Biochemist: How does an antibody grip a surface where acidic and basic side chains mingle with greasy ones? That is the problem with this site on Caenorhabditis elegans thymidylate kinase (dtmk-1).

The target sequence is: MATDQKRGLLIVFEGLDRSGKSTQAKRLVESINKKSTESGDASSSPSAVLQAFPDRSSSIGKLIDQYLRKEIDMDEHALHLLFSADRFSKNQMIRDNIAKGIDVICDRYCYSGVAYSLAKGLPEQWVRSSDVGLPKPDAVLFFDVSPEVAAQRGGFGEERLETATIQQKVAAVMPTLRDDAYWKTVNADGDLDSVEKNVFRIYENLDREKPFESLEKI

The starting Fv is: VH: QITLKESGPTLVKPTQTLTLTCTVSGFSLSSYGVNWIRQPPGKALEWLGVIYTSGSTRYNAAFMSRLTITKDNSKNQVVLTMNNMDPVDTATYYCARQGAYNFGDYFDYWGQGTLVTVSS VL: DIQMTQSPSSLSASVGDRVTITCKASQDIYDYVAWYQQKPGKAPKLLIYDASNLETGVPDRFSGSGYGTDFTFTISSLQPEDIATYFCQQHNKYPWTFGQGTKLEIK

This is the structural model for those sequences.
């Protein structure tokens, strides 16, 4: 299949709470769109879009939001599947943007879903299976922050998954998901501007020539 | 102690295929990527490519049509294969370990290199 | 590809001298420069990354500086064991590219 233009990239930001990950995702999208405008690209659409998971504005995401705010309870297996369903509800949007040459920057993805569910003690094979078939990221930027720096950035939050205990278990699981061919570890202990510079350098070095693939295994 | 050592033929005829082996010790190929770099006599070093822990590769576009990097984690070996050798490919070939952060943007441990001469 | 132009190509100096080697990049590479030392018959050794950060175990007589396109590597007081070829590498953008090297000799 011949195309006239390079496809967009699927870029996933992963990391613990208080790693600066969400701020850096927003900054990257802003930087891409700013440089596109400065290069004289007259396109009416953006060059990059931000997609957070869970998407708390969607029907599925609103239910997940109620759980996270402690407004409802649910079975841990049901919750895991809702997080996965939330990602699949955006599957076509992601694929359409990539086909149009628009980068999609995700703030969390299936790697968060796997790590949190494993941290809760759910069966590994079951946990890893539900996201098979999602678009494979071109890169996962994993924000590595020391526990000391993370603790200084704030207290533990109001939401259900924001405890020190769960965050420690998630931190132990995340490295087991790494594949250095497309996972890029970002030292997040630095100030926001120095981390942003490094994130943009990683972005500029991503390979745009490889085929767009689906996840077959996590 | 971390070491890398290149081995293979020192003389190759034009059009032949070069095969070099990098044997590593003191670290696991499941934990670090390995790069190949060469230096033609009197010229700057040239980065050829990398094999990541997963076995996925990235190549310098200038060489990618004739370059293959493979590995065997159990043997601690990384193999460079370069087809259709030409006298301009005469160089010292190095393998080097990828640094820990950000794609291994620089190379923390190198082999001593092996000179490969391409001539009739 | 980003070209790294290194100067001088060779240099002679006396023990105790201050030695300076420069690299110029063909485009802005911020501070993403590494410096290597290769002694005769030995493997290259990483000295400096990110323009100015010393690798663990490297003597503090070695230093680096620069931002953008112009980079400097300095040996503050040359020692006899510093006889080597020194080369820079940009680590901003694929493919990684190197300066041609500077051969340093002791008078």
């Amino acid at each position: 299949m011949a195309t006239d233009q390079k496809r967009g990239l699927l870029i996933v930001f992963e990391g613990l709470d208080r790693s600066g990950k969400s701020t850096q995702a927003k900054r990257l999208v802003e930087s891409i769109n700013k440089k596109s405008t400065e290069s004289g690209d007259a396109s009416s659409s953006p060059s990059a879009v931000l997609q957070a998971f869970p998407d708390r504005s969607s029907s599925i995401g609103k239910l997940i939001d109620q759980y996270l705010r402690k407004e409802i309870d649910m079975d841990e297996h049901a919750l895991h599947l809702l997080f996965s369903a939330d990602r699949f509800s955006k599957n076509q949007m992601i694929r359409d943007n990539i086909a149009k040459g628009i980068d999609v920057i995700c703030d969390r993805y299936c790697y968060s879903g796997v790590a949190y569910s494993l941290a809760k003690g759910l069966p590994e094979q079951w946990v890893r299976s539900s996201d098979v078939g999602l678009p494979k990221p071109d890169a996962v930027l994993f924000f590595d922050v020391s526990p000391e720096v993370a603790a200084q950035r704030g207290g533990f939050g109001e939401e259900r998954l924001e405890t020190a205990t769960i965050q420690q278990k998630v931190a132990a699981v995340m490295p087991t998901l790494r594949d250095d061919a497309y996972w890029k570890t970002v030292n997040a202990d630095g100030d926001l501007d120095s981390v942003e510079k490094n994130v943009f350098r990683i972005y500029e070095n991503l390979d745009r020539e490889k085929p767009f693939e689906s996840l077959e295994k996590i | 102690q971390i070491t890398l050592k290149e081995s293979g033929p020192t003389l190759v005829k034009p059009t032949q295929t070069l095969t070099l082996t990098c044997t590593v010790s003191g670290f696991s190929l499941s934990s670090y990527g390995v790069n190949w770099i060469r230096q033609p006599p009197g010229k700057a070093l040239e980065w050829l490519g990398v094999i990541y822990t997963s076995g996925s590769t990235r190549y310098n576009a200038a060489f990618m049509s004739r370059l293959t990097i493979t590995k065997d984690n159990s043997k601690n070996q990384v193999v460079l294969t370069m087809n259709n050798m030409d006298p301009v490919d005469t160089a010292t070939y190095y393998c080097a370990r990828q640094g820990a952060y950000n794609f291994g943007d620089y190379f923390d441990y190198w082999g001593q290199g092996t000179l490969v001469t391409v001539s009739s | 590809d980003i070209q790294m132009t290194q100067s001088p190509s060779s240099l002679s100096a006396s023990v105790g001298d201050r030695v300076t080697i420069t690299c110029k990049a063909s485009q802005d590479i911020y501070d993403y420069v590494a410096w290597y030392q290769q002694k005769p018959g030995k493997a290259p050794k990483l000295l400096i990354y990110d323009a100015s950060n010393l690798e663990t175990g490297v003597p503090d007589r070695f230093s680096g500086s620069g931002y953008g396109t112009d980079f400097t590597f300095t040996i503050s007081s040359l020692q006899p064991e510093d006889i080597a070829t020194y080369f820079c590498q940009q680590h901003n953008k694929y493919p990684w590219t190197f300066g041609q090297g500077t051969k340093l000799e002791i008078k």

Structural biologist: All structures and binding outcomes here come from computation, not experiment. HC and LC mark the antibody's heavy and light chains, unprefixed residues belong to the target, and numbering is sequential along each chain.

Biochemist: What does HC Q98Y do in CDR-H3?

Structural biologist: It is expected to hurt. Neither the starting glutamine design nor the tyrosine mutant is placed reliably on the target, so contacts cannot say why.

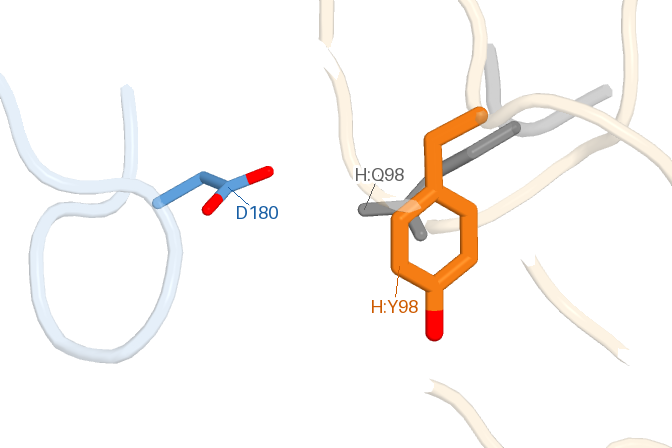
HC Q98Y is shown with target D180, with the old side chain gray, the new one orange and the target blue. The close-ups each come from a single predicted structure, whose polar contacts are dashed; the text follows the consensus of the predictions, so the two can differ.

Biochemist: And HC R58L, removing a charge from CDR-H2?

Structural biologist: Predicted affinity decreases relative to the start. The binding arrangement remains uncertain, leaving the cause open.

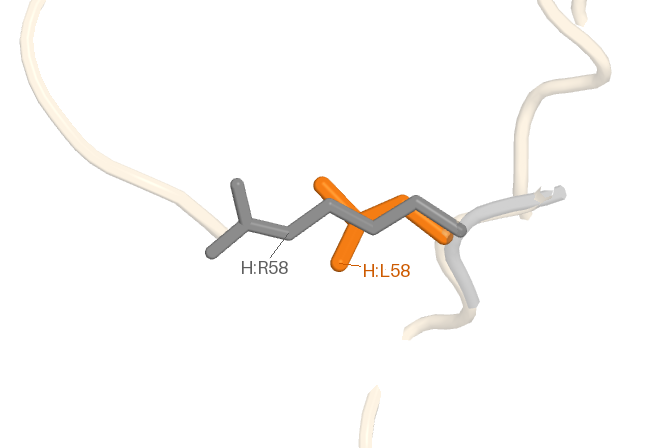
HC R58L is shown with the old binder laid onto the new pose and no target residue near enough to draw.

Biochemist: What about LC Y32Q in CDR-L1?

Structural biologist: That is also a predicted loss. An amide replaces the aromatic ring, but there is no dependable complex to interpret. The start remains the working design.

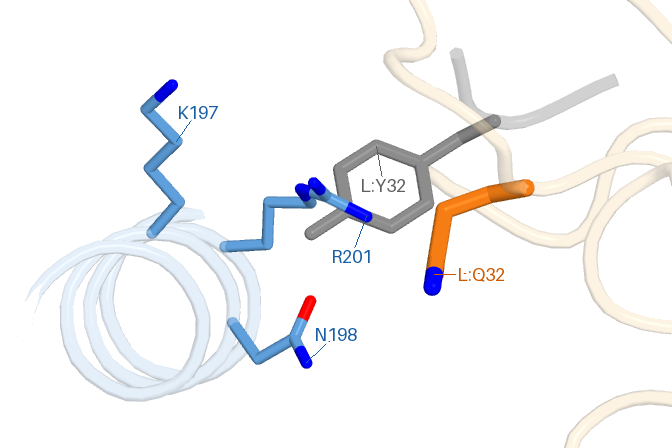
LC Y32Q appears with target K197, N198 and R201.

Biochemist: How does HC Q98K fare?

Structural biologist: It is far more likely to bind, by the model, and becomes the working design. A well-defined complex emerges, with the lysine resting against target D180. A positive charge plausibly suits that acidic loop better than a neutral amide, although no salt bridge is evident.

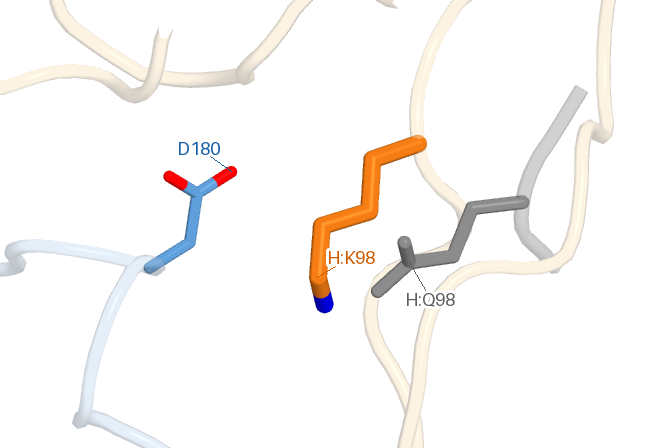
HC Q98K is drawn with target D180.

Biochemist: Suppose CDR-H2 then takes HC S56G.

Structural biologist: That is predicted to be very damaging. The serine only grazes target A181, yet with glycine the antibody has no settled placement. So light a contact hardly explains this; extra loop flexibility might.

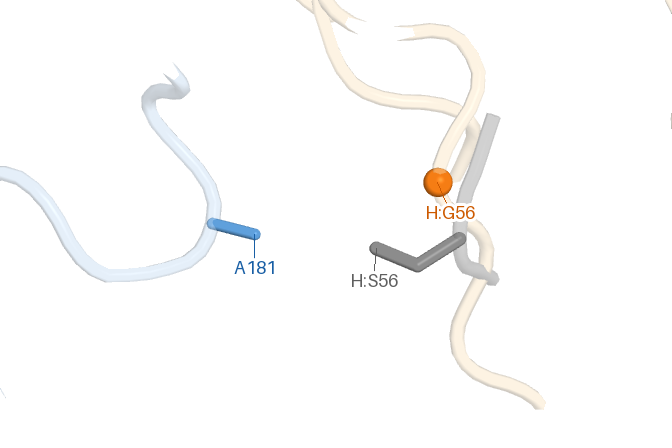
HC S56G is shown with target A181.

Biochemist: What does adding a methyl group with HC G33A do in CDR-H1?

Structural biologist: Predicted affinity decreases sharply. The glycine backbone hydrogen-bonds to target D180, whereas the alanine mutant gives no trustworthy complex. A side chain may crowd this close approach or alter the loop's shape.

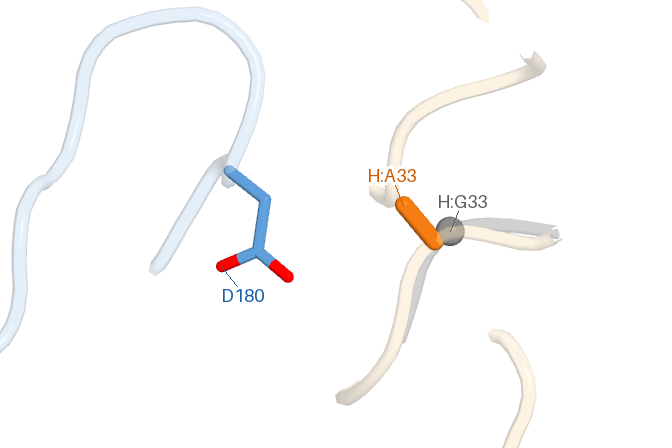
HC G33A appears with target D180.

Biochemist: And LC Y32R?

Structural biologist: It brings a large predicted loss. The tyrosine hydrogen-bonds to the backbone of target R201 and lies against N205; with arginine, the docking becomes uncertain. Since glutamine also does worse here, I infer that the ring suits this helix better than a flexible polar chain. Repulsion from R201 could add to arginine's cost.

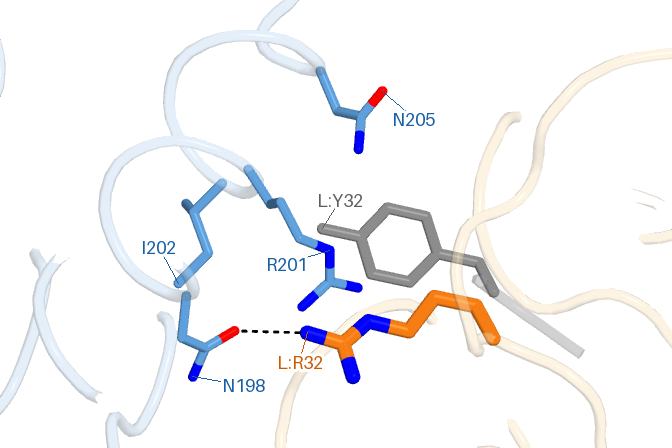
LC Y32R is drawn with target N198, R201, I202 and N205.

Biochemist: HC Y52F removes a hydroxyl from CDR-H2. What follows?

Structural biologist: It is expected to hurt badly. Either ring sits against target D180 and A181, but the antibody adopts a different pose. The hydroxyl seems to matter, though these contacts do not reveal how.

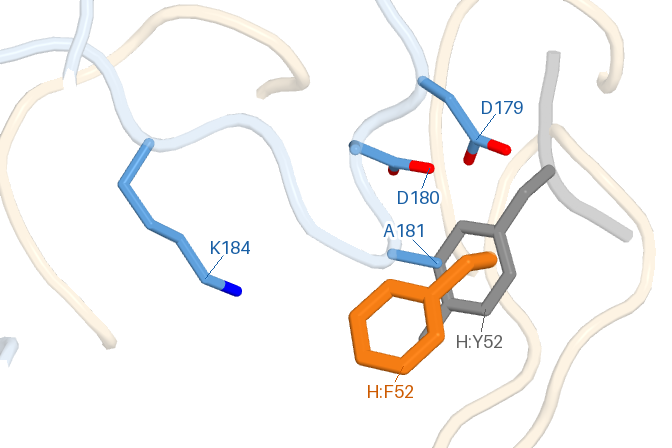
HC Y52F is shown with target D179, D180, A181 and K184.

Biochemist: What about HC T53S/A100Y, changing CDR-H2 and CDR-H3 together?

Structural biologist: The pair is predicted to be advantageous and joins HC Q98K in the working design. HC S53 keeps threonine's hydrogen bonds to the backbones of target R178 and D180, plus the one from its own backbone to D180. It trades packing against D180 for another hydrogen bond to it.

Where HC A100 merely brushes target T185, the tyrosine lies against D144, R178 and T185, hydrogen-bonds to D144, and bonds through its backbone to T185. Neighbouring HC Y101 loses its own hydrogen bond to D144. The larger ring plausibly fills unused space, but neither mutation can be credited alone.

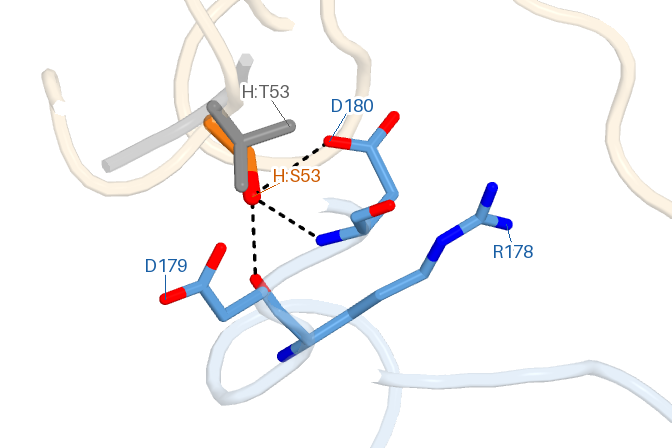
HC T53S appears with target R178, D179 and D180.

Biochemist: How does HC S54T do, next door in CDR-H2?

Structural biologist: By the model, it is much less likely to bind. Serine nestles against target D179 and hydrogen-bonds to it, while the threonine mutant cannot be positioned with confidence. The hydroxyl survives, so the added bulk may be the trouble.

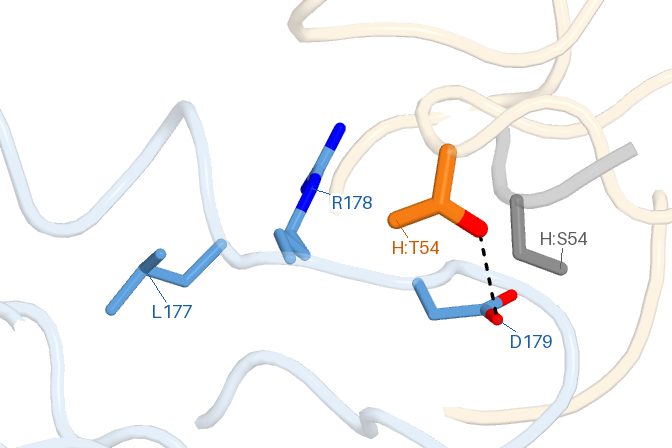
HC S54T is drawn with target L177, R178 and D179.

Biochemist: And the combination HC G33K/S54N?

Structural biologist: The predicted loss is large. HC K33 keeps the backbone hydrogen bond to target D180 and adds packing there, but HC N54 gives up D179 and meets A181 instead. The antibody shifts, and HC Y52 loses its hold on D180 and A181. HC S31 exchanges its backbone's bond to R178 for bonds to the backbones of R178 and D180, and HC S53 gains one to the A181 backbone. Both positions may need small residues, as the single mutants suggest, but the blame cannot be divided.

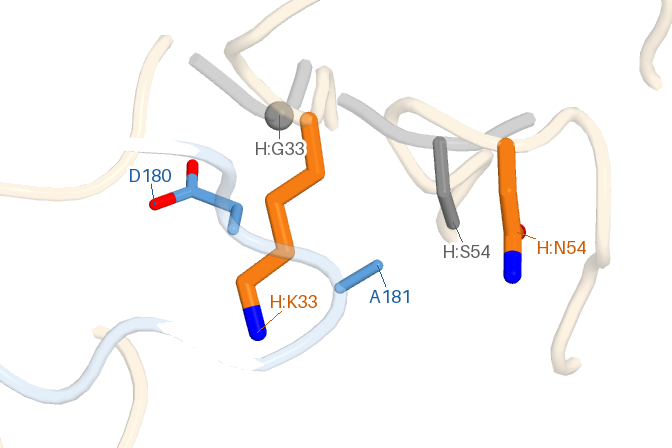
HC G33K/S54N is shown with target D180 and A181, with the old binder laid onto the new pose.

Biochemist: What happens with HC Y32R/Y100A?

Structural biologist: Predicted affinity decreases steeply. In the working design, HC Y32 in CDR-H1 skims target R178 and D180, while HC Y100 spans D144, R178 and T185. The mutant has no reliable binding geometry. Losing that broad contact, placing arginine beside R178, or both could be responsible.

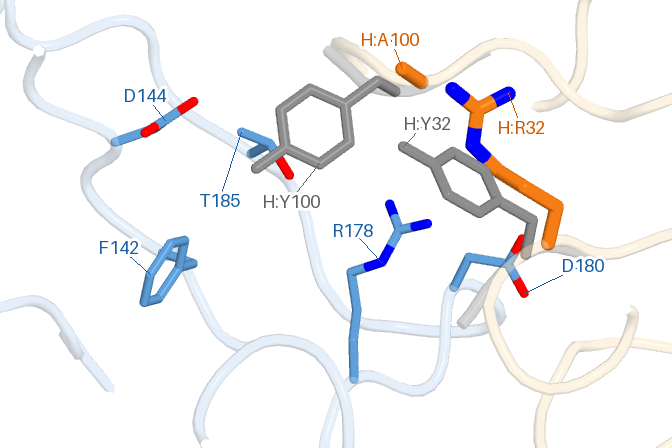
HC Y32R/Y100A appears with target F142, D144, R178, D180 and T185.

Biochemist: What does HC K98H do?

Structural biologist: It is expected to help, and the working design takes it on. Both side chains rest against target D180, but lysine also brings its positive charge close to R178. Histidine, shorter and mostly neutral, probably keeps the contact while easing the repulsion. Neutrality alone cannot be enough, given glutamine and tyrosine earlier, so size and shape presumably count too.

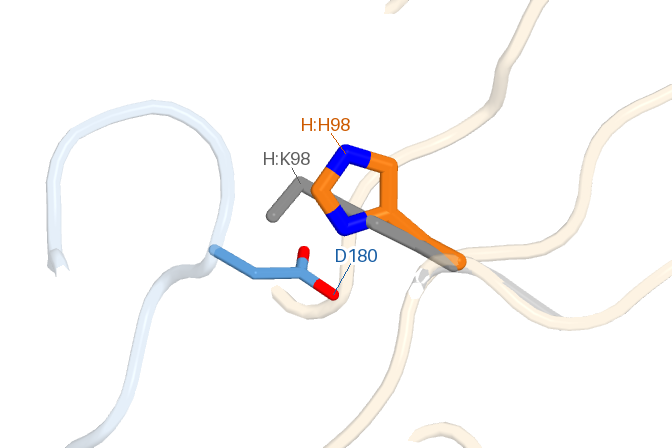
HC K98H is drawn with target D180.

Biochemist: And HC Y52F/Y101L?

Structural biologist: That pair is predicted to be severely damaging. HC F52 retains the contacts with target D180 and A181. In CDR-H3, HC Y101 covers T185, V186 and N187, whereas leucine reaches only T185, adding a backbone hydrogen bond there. The antibody moves, losing hydrogen bonds from HC S31 to P175 and R178 and from HC G33 to D180. HC S56 now presses on A181, and HC R58 meets D207 and bonds to the N205 backbone, apparently without compensating. Because HC Y52F alone is already a large predicted loss, leucine's share is unclear.

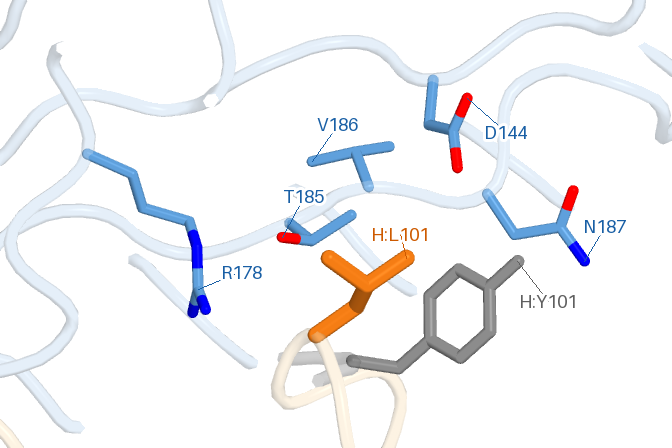
HC Y101L is shown with target D144, R178, T185, V186 and N187.

Biochemist: Which design comes out best overall?

Structural biologist: The one carrying HC T53S/Q98H/A100Y, a large predicted gain over the start, with a confidently modelled interface.

Its sequence is: VH: QITLKESGPTLVKPTQTLTLTCTVSGFSLSSYGVNWIRQPPGKALEWLGVIYSSGSTRYNAAFMSRLTITKDNSKNQVVLTMNNMDPVDTATYYCARHGYYNFGDYFDYWGQGTLVTVSS VL: DIQMTQSPSSLSASVGDRVTITCKASQDIYDYVAWYQQKPGKAPKLLIYDASNLETGVPDRFSGSGYGTDFTFTISSLQPEDIATYFCQQHNKYPWTFGQGTKLEIK

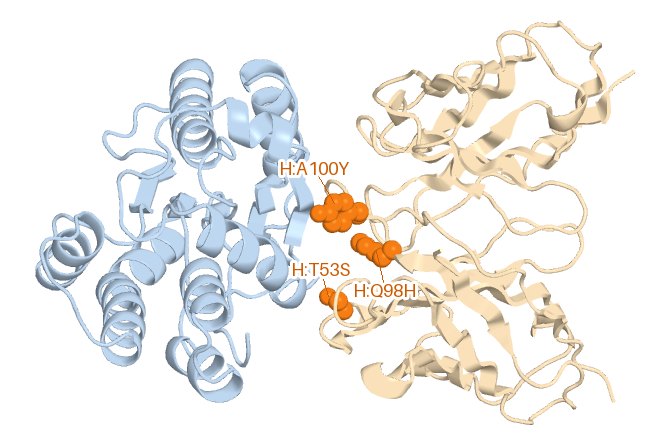
The whole final complex shows the target in pale blue, the binder in pale orange and the side chains of HC T53S/Q98H/A100Y as orange spheres.

Biochemist: So what does this target want from a binder?

Structural biologist: At the target's R178–A181 loop, the predictions favor small hydrogen-bonding residues, HC S31, HC G33, HC S53 and HC S54, with HC Y52 and a compact HC H98 against D180. Across the strands bearing D144 and T185, they favor broad rings, HC Y100 and HC Y101. HC N102 pairs its backbone with T185 and hydrogen-bonds to N198, while HC F103 covers K184, I202, N205 and L206. On that helix, LC Y32 supplies another ring, and LC D31 and LC D50 form salt bridges with R201, though several of these contacts are never probed by mutation.

The predictions favor avoiding extra bulk at HC positions 33 and 54, glycine at HC 56, loss of the HC Y52 hydroxyl or the LC Y32 ring, and positive charge close to the target's arginines.